User: The target is a DUF3892 domain-containing protein from Bacillus: MEVEYLVGVQKNAFGEIMNFQTSSGRIISYRKAVQEIEDGLLSGYDLIPSHQSLPRIHAINMDNGLMNELPPF
The starting antibody Fv is: VH: EVQLVESGGGLVQPGRSLRLSCAASGFTFSDSKMHWVRQAPGKGLEWVSGINRKGSIIDYADSVKGRFTISRDNAKNSLYLQMNSLRAEDTALYYCAKSGWILDSSPRYELYWGQGTLVTVSS VL: DIQMTQSPSSLSASVGDRVTITCRASQSVGYRFNWFQHKPGKAPKLLIYGISYLDSGVPSRFSGSGSGTDFTLTISSLQPEDFATYYCQQRGLSMASTFGQGTKLEIK

The predicted pose of the binder on its target:
């Protein structure tokens, strides 16, 4: 299986990330992105724990690691 | 209740092969990454191998690469470790472990271990 | 790859003591850092994941802190059931994982 990266974000009206675009062009949900990071299909991301909620995705190879700074689509 | 039950350990001569199994219950096996971790007598824990949910991404410690093969059968809720060309330094208690984020209504990180199966490699 | 070095290798303490165990990673490990408790004849037990998050059912006397390469496990008031060996662990970005060599906590 080829390893991919997250290249774009789609946000709701409140600025919350709803979906990502992958380097192969797939559109996946935030939850699916967490699953694929755990599966090793998306490389270069850390999962930061939160209390009883989905972990935050943090890009290790970006200066601040914030996914909000990916290009919108 | 999460249960991981390892089996297949025993006494074998160097150069021989052994196959370990881990039977999983109490969780959705296909939703978890799986690992083998070992502990040699009087030593600490050493990660041996890991496999993702679908079996498409696999990795091994350098000390076992080329000799050991991890596999899973999601239909049988089972994890396996085929150990070939066994050496005395492979003597250890081998643990099966599950890991990963559980993304149900209460997202959480889980990491559970079995009780281990003993492999002794000796002349 | 990543080396995980624990300090001390062993420690003697009395019930009621505050105990601190440290772990140093050879490279930054982000939040991919856990603490385990291991007693002879038992499966290892996760205490803390993600540096500071207590696993379900772990007593609040356990706490974790740190960042980057330097991490600490603290037991604020040692109880009789806490005498065990403690391991730090980093999770690699892929499947690989590395454990510290362990810290044996013994009754004084």
């Amino acid at each position: 299986m080829e390893v991919e990266y997250l290249v774009g974000v789609q946000k709701n009206a409140f600025g919350e990330i709803m979906n990502f675009q992958t380097s192969s062009g797939r559109i996946i949900s935030y939850r699916k992105a967490v699953q694929e990071i755990e599966d090793g299909l998306l490389s270069g991301y850390d999962l930061i724990p939160s209390h009883q909620s989905l972990p935050r995705i943090h890009a290790i190879n970006m200066d601040n690691g914030l996914m909000n700074e990916l290009p919108p689509f | 209740e999460v249960q991981l039950v390892e089996s297949g350990g025993g006494l074998v001569q160097p150069g021989r092969s052994l196959r370990l199994s881990c039977a999983a219950s109490g969780f959705t096996f296909s939703d978890s990454k799986m690992h083998w971790v070992r502990q040699a007598p009087g030593k600490g824990l050493e990660w041996v191998s890991g496999i993702n949910r679908k079996g498409s991404i696999i990795d091994y410690a350098d000390s076992v690469k080329g000799r050991f093969t991890i596999s899973r059968d999601n239909a049988k809720n089972s994890l396996y470790l085929q150990m070939n060309s066994l050496r005395a330094e492979d003597t250890a208690l081998y643990y099966c472990a599950k890991s990963g984020w559980i993304l149900d209504s209460s997202p959480r990180y889980e990491l559970y271990w079995g009780q281990g199966t003993l492999v002794t490699v000796s002349s | 790859d990543i080396q995980m070095t624990q300090s001390p290798s062993s420690l003697s303490a009395s019930v009621g003591d505050r105990v601190t165990i440290t772990c140093r990673a050879s490279q930054s490990v982000g939040y991919r850092f856990n603490w385990f408790q291991h007693k002879p004849g038992k499966a290892p037990k996760l205490l803390i994941y993600g540096i500071s998050y207590l696993d379900s059912g772990v007593p609040s006397r356990f706490s974790g802190s740190g960042s980057g390469t330097d991490f600490t496990l603290t037991i604020s008031s040692l109880q009789p059931e806490d005498f065990a060996t403690y391991y730090c662990q980093q999770r690699g970005l892929s499947m690989a994982s590395t454990f510290g060599q362990g810290t044996k906590l013994e009754i004084k």
Where do they meet?

Expert: The heavy chain covers the target's helix from R31 to D39 and the loop around L54, while the light chain lies along D46 to S50. All structures here are predictions, and every effect on binding is judged computationally from them, not measured. Numbering is sequential along each chain, and residues without a chain label are the target's. The parent is the best design so far.

User: What happens with heavy-chain L103H and light-chain Y31Q, Y53N and R91K?

Expert: The mutant ranks far lower and has no reliable pose. In the parent, heavy-chain L103 nestles against R31, V34, Q35 and L54, both tyrosines rest on P49, and light-chain R91 pairs with E38. Polar replacements may suit the greasy contacts poorly, but none is tested alone.

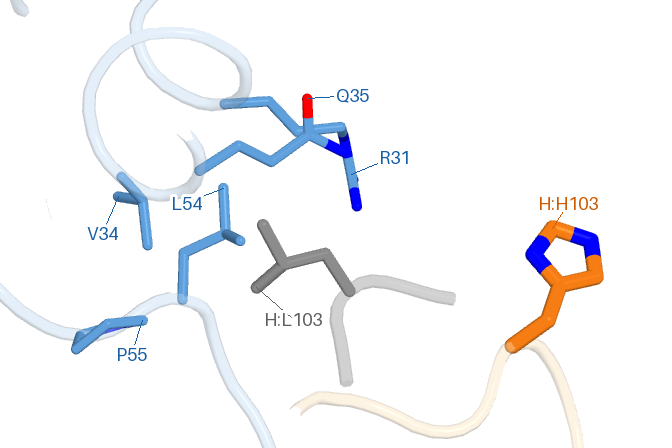
Heavy-chain L103H overlaid on the parent's pose near V34 and L54, with the old side chain gray, the new orange and target residues blue. The close-ups each come from a single predicted structure, whose polar contacts are dashed; the discussion ignores those that don't recur across predictions.

User: And heavy-chain R53P and I57V with light-chain R32V and Y53W?

Expert: This is predicted to be deleterious. Removing the arginines costs the salt bridges to D39 and D46, a likely reason. The tryptophan covers P49 to H51 but lacks the tyrosine's hydrogen bond to the P49 backbone. Heavy-chain position 57 remains peripheral.

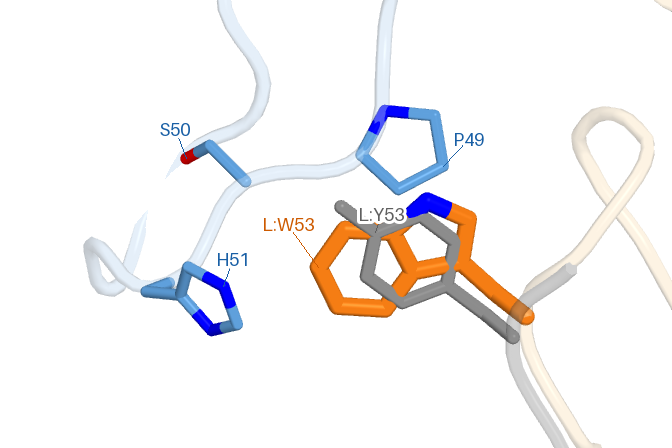
Light-chain Y53W beside P49, S50 and H51.

User: What about heavy-chain N52K and D104Q with light-chain V29R and Y53S?

Expert: A large predicted loss follows, with the docking uncertain. Heavy-chain N52 hydrogen-bonds to the D39 backbone in the parent, where a long lysine may not fit, and serine lacks a ring to cover P49. The other positions only graze the target.

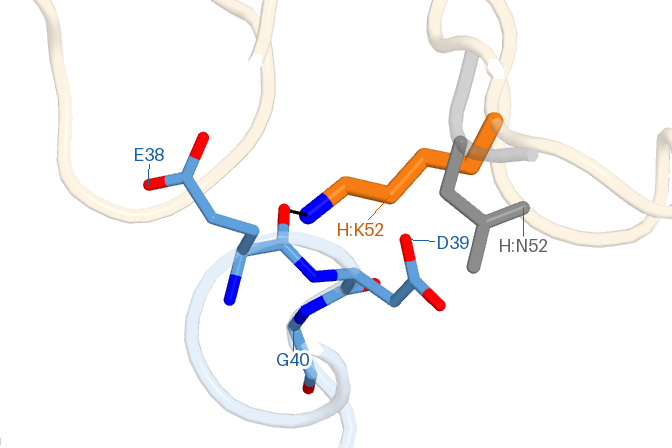
Heavy-chain N52K near E38, D39 and G40.

User: How do heavy-chain R53Y and light-chain Y31R and Y53G fare?

Expert: They rank far lower, and no dependable complex emerges. The charge that pairs with D39 is gone, as are the light-chain rings over I48 and P49. A new arginine near acidic D46 evidently cannot rescue the combination.

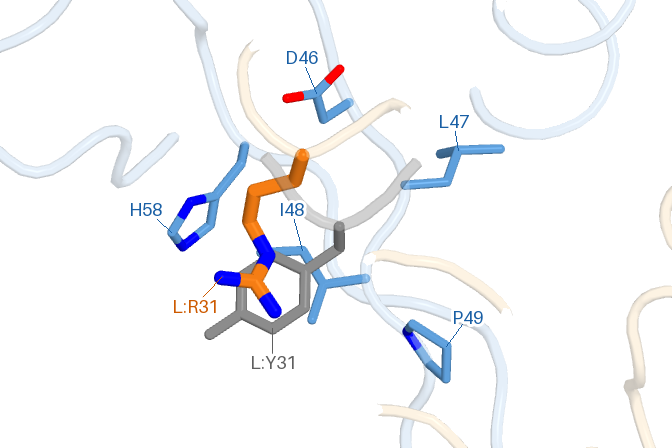
Light-chain Y31R near D46, I48 and P49.

User: Take heavy-chain R53Q and S106E with light-chain Y31W and Y49M.

Expert: The result is a predicted loss. Glutamine hydrogen-bonds to D39 but cannot form the salt bridge. The tryptophan keeps the backbone hydrogen bond to D46 and touches I48, yet leaves P49. Methionine retains its P49 contact, and the glutamate finds no steady partner.

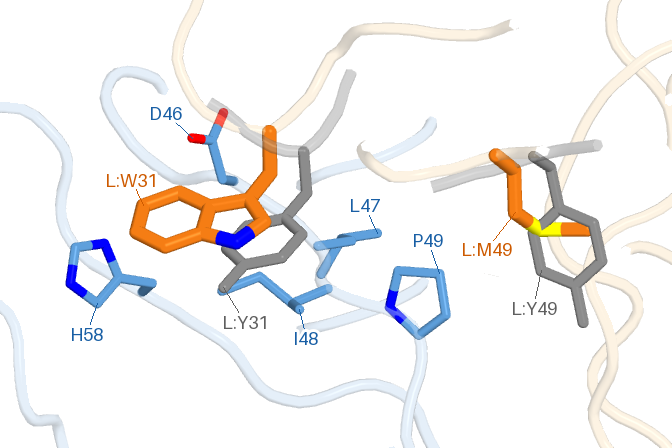
Light-chain Y31W and Y49M along D46 to P49.

User: What of heavy-chain R53Q, L103I and P107S?

Expert: This mutant ranks lower. Serine adds hydrogen bonds to the S50 and Q52 backbones, but glutamine hardly reaches D39. Isoleucine, branched nearer the backbone than leucine, gives up V34, Q35 and the hydrogen bond to R31. Those losses seem to outweigh the new bonds.

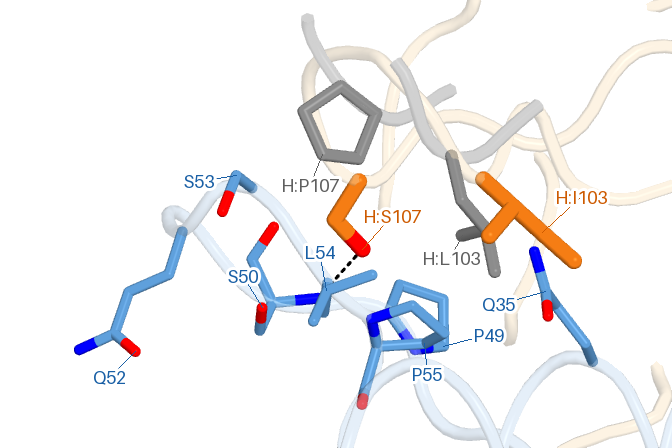
Heavy-chain L103I and P107S near Q35, S50, Q52 and L54.

User: And heavy-chain N52Q, P107N and Y109N with light-chain Y31L?

Expert: The set is predicted to be strongly deleterious, leaving the pose unresolved. It alters the parent's contacts with D39, with S53 and L54, and with I48 and P49, while heavy-chain Y109 only skims E38. No single cause stands out.

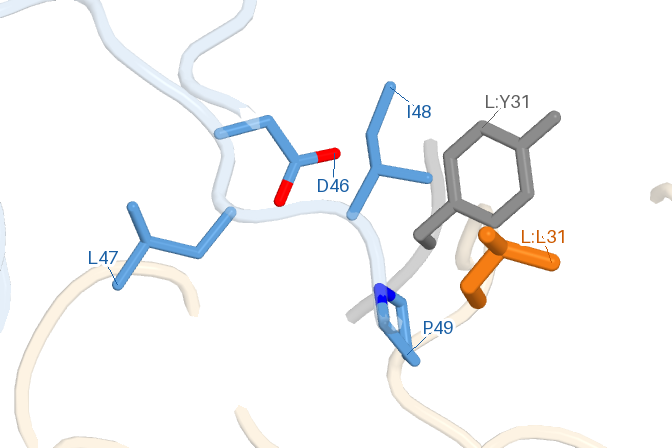
Light-chain Y31L near D46, I48 and P49.

User: How about heavy-chain I57V and W101Y with light-chain S94G?

Expert: This is a predicted gain, and the mutant becomes the parent. Tyrosine keeps tryptophan's backbone hydrogen bond to E38 and its packing on E38 and P55, but trades P49 for L47. Light-chain M95 now meets D39, while heavy-chain K33 loses its hydrogen bond to the E38 backbone. The valine and glycine make little or no contact, so a better-seated ring is a plausible but unisolated cause.

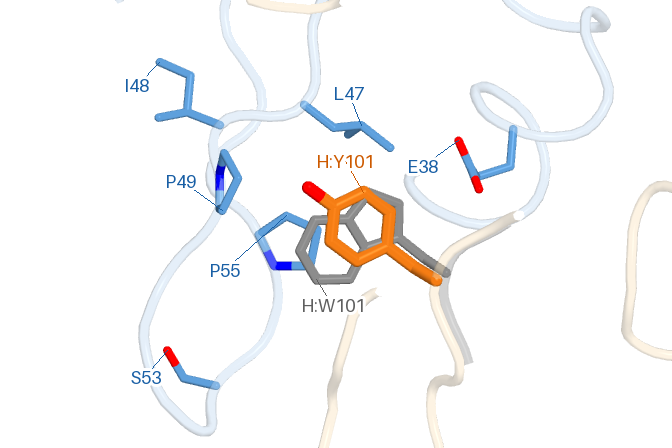
Heavy-chain W101Y among E38, L47, P49 and P55.

User: What do heavy-chain G100K and L103I with light-chain Y31G do?

Expert: They rank far below the new parent, without a trustworthy pose. Lysine could pair with nearby E38, but may lack room where glycine sits. The other replacements reshape the contact with the helix and strip the ring from D46 and I48.

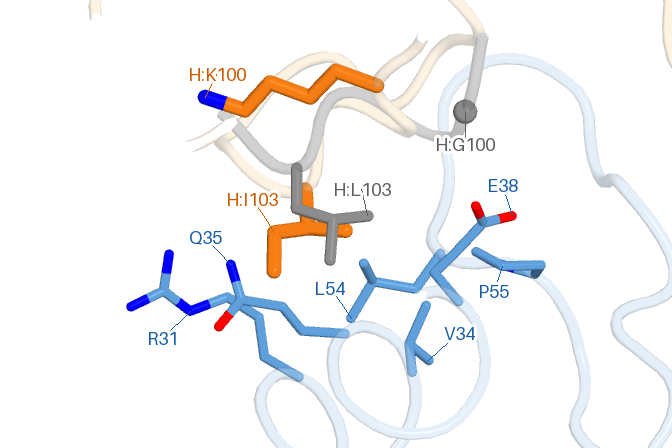
Heavy-chain L103I and G100K near V34, E38 and L54.

User: Consider heavy-chain S56A and D104E with light-chain Y31I and Y53F.

Expert: The predicted effect is deleterious. Phenylalanine still covers P49 and H51 but has no hydroxyl for the P49 backbone. Isoleucine touches D46 while losing I48 and the backbone hydrogen bond. Both heavy-chain positions stay marginal, so the missing light-chain bonds are the likelier explanation.

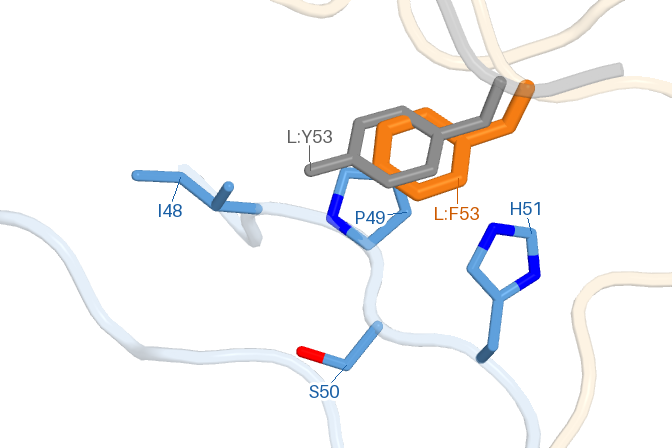
Light-chain Y53F beside P49 and H51.

User: And heavy-chain K33F with light-chain G30Y, Y31Q and R32P?

Expert: The predicted loss is large, and the placement is unreliable. Heavy-chain K33 and light-chain R32 form salt bridges to E38 and D46 in the parent, and neither replacement is charged. Changing three consecutive residues, one to proline, may also distort the light-chain loop.

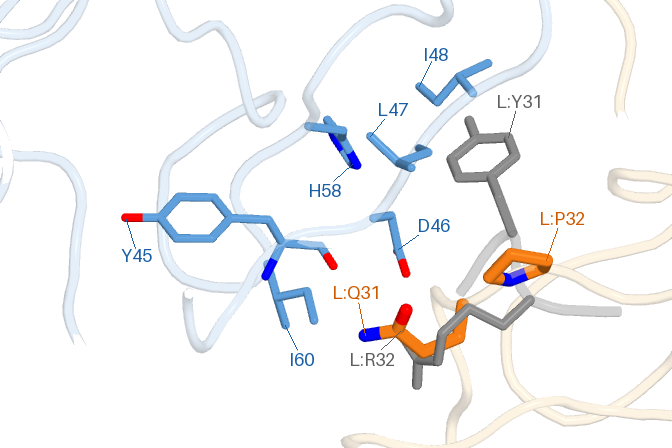
Light-chain Y31Q and R32P overlaid on the parent's pose near D46 and I48.

User: What about light-chain G30L, R32V and Y53N?

Expert: This mutant ranks far lower and cannot be docked with confidence. Hydrophobic side chains replace a glycine and an arginine beside D46, removing its salt bridge. Asparagine is probably too short to mimic tyrosine over P49 and H51.

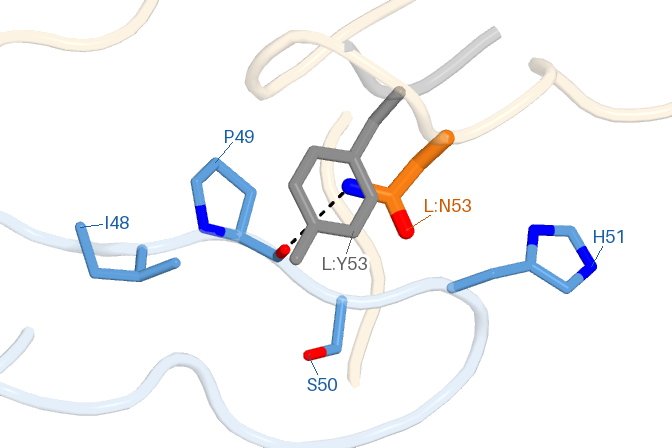
Light-chain Y53N near P49 and H51.

User: How do heavy-chain R53Y, Y101E and L103Y compare?

Expert: They are predicted to be strongly deleterious, with no convincing pose. The D39 salt bridge becomes impossible, glutamate would likely be repelled by E38, and tyrosine may be too bulky for the leucine's place between V34 and L54.

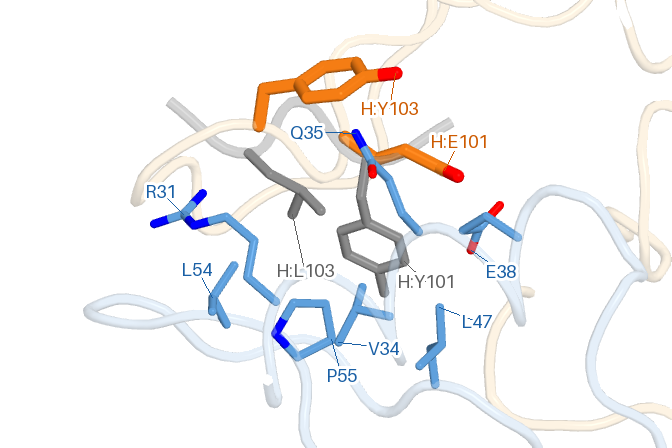
Heavy-chain L103Y and Y101E near V34, E38 and L54.

User: What comes of heavy-chain I102V, S106N and L111Y with light-chain Y31H?

Expert: The combination is predicted to be beneficial and is carried forward as the parent. Histidine keeps the backbone hydrogen bond to D46 and packs on I48 and P49, where the parent's tyrosine packs on D46 and I48. Heavy-chain D104 gains a backbone hydrogen bond to R31. The heavy-chain replacements have no steady target contact but may adjust their loop, so histidine cannot take sole credit.

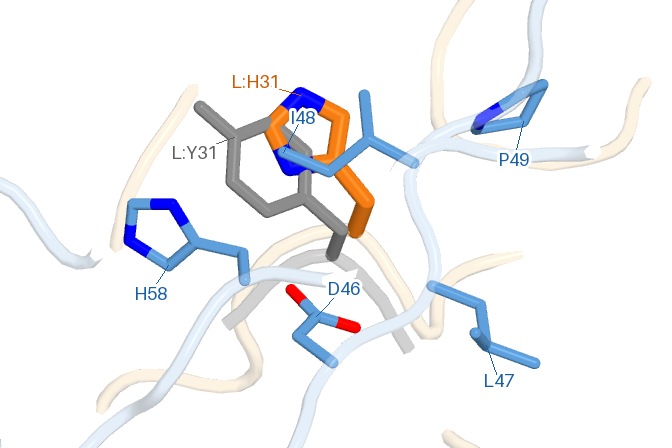
Light-chain Y31H beside D46, I48 and P49.

User: And heavy-chain G100D, Y101V, L103Q and D104Q?

Expert: A large predicted loss results. Valine retains E38 packing but loses L47, P55 and the backbone hydrogen bond. Heavy-chain Q103 merely brushes the leucine's site, and positions 100 and 104 lose touch. Heavy-chain P107 also leaves S53 and L54, suggesting that the whole loop loosens.

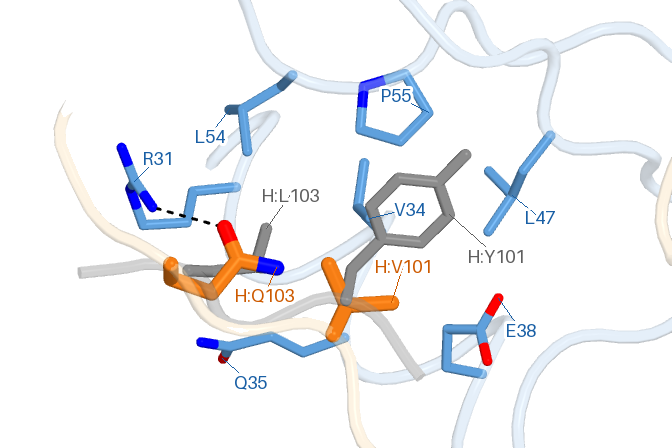
Heavy-chain L103Q and Y101V near V34, E38, L54 and P55.

User: What about heavy-chain P107L with light-chain G30E and Y49G?

Expert: The mutant ranks far lower. Glutamate puts negative charge beside D46, and glycine all but abandons P49. The new leucine keeps L54 but swaps S53 for R31, while heavy-chain L103 loses V34 and heavy-chain D104 its bond to R31. Repulsion and disturbed packing may both contribute.

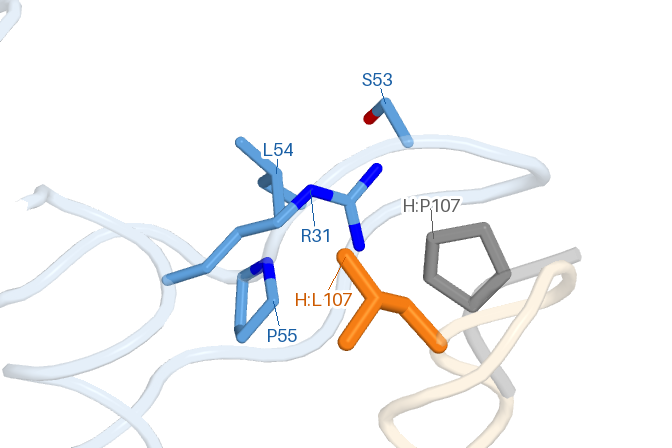
Heavy-chain P107L near R31, S53 and L54.

User: How do heavy-chain Y101K and light-chain Y49I and Y53T fare?

Expert: They bring a large predicted loss, and the pose is in doubt. The parent's tyrosines cover L47, P55 and P49 to H51. Lysine could attract E38, but that apparently cannot offset the loss of these flat rings.

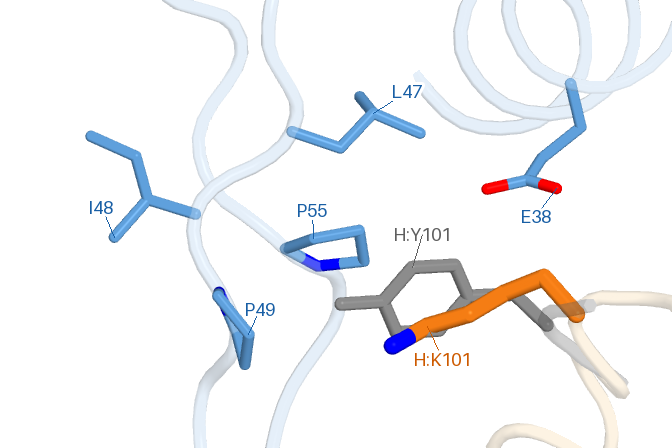
Heavy-chain Y101K near E38, L47 and P55.

User: And heavy-chain R53K, V57E and Y101L?

Expert: This mutant ranks lower. Lysine keeps the backbone hydrogen bond to D39 but, despite its charge, loses the salt bridge, along with Q35. Glutamate gives up valine's packing on M1. Leucine packs only on E38, suggesting that hydrophobicity alone cannot replace the ring.

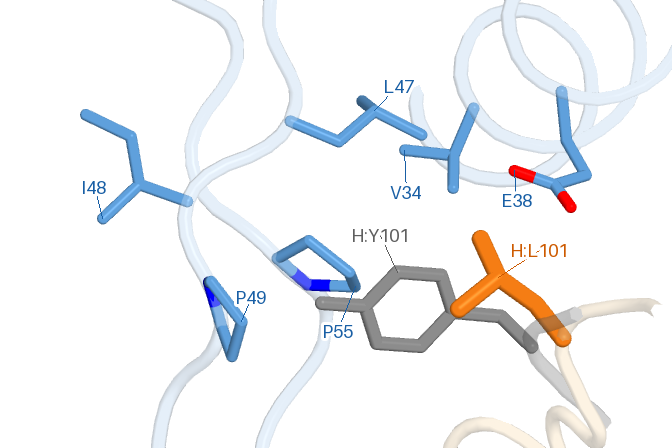
Heavy-chain Y101L near E38, L47 and P55.

User: Which design is best overall?

Expert: The one carrying heavy-chain I57V, W101Y, I102V, S106N and L111Y with light-chain Y31H and S94G ranks far above the start, and its predicted interface is confident.
Its sequence is: VH: EVQLVESGGGLVQPGRSLRLSCAASGFTFSDSKMHWVRQAPGKGLEWVSGINRKGSVIDYADSVKGRFTISRDNAKNSLYLQMNSLRAEDTALYYCAKSGYVLDSNPRYEYYWGQGTLVTVSS VL: DIQMTQSPSSLSASVGDRVTITCRASQSVGHRFNWFQHKPGKAPKLLIYGISYLDSGVPSRFSGSGSGTDFTLTISSLQPEDFATYYCQQRGLGMASTFGQGTKLEIK

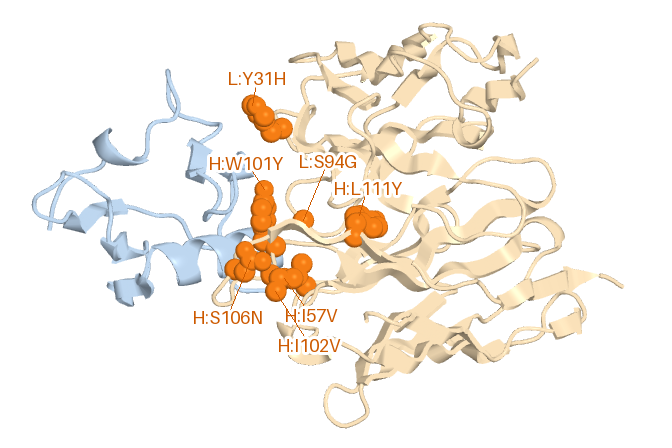
The final complex, with the target pale blue, the binder pale orange and side chains that differ from the start as orange spheres.

User: What does this target want from a binder?

Expert: The predictions favor positive partners for its acids: heavy-chain K33 for E38, heavy-chain R53 for D39 and light-chain R32 for D46, with heavy-chain N52 bonding to the D39 backbone. They favor heavy-chain Y101 against E38, L47 and P55, and compact nonpolar heavy-chain L103 and P107 around V34 and L54. Around I48 to H51 they favor rings: light-chain H31, Y49 and Y53, the last with its hydroxyl.

They disfavor removing those salt bridges, placing acids beside E38 or D46, replacing the rings with non-aromatic side chains, and swapping out heavy-chain L103. Because every mutant combines replacements, each preference is an inference.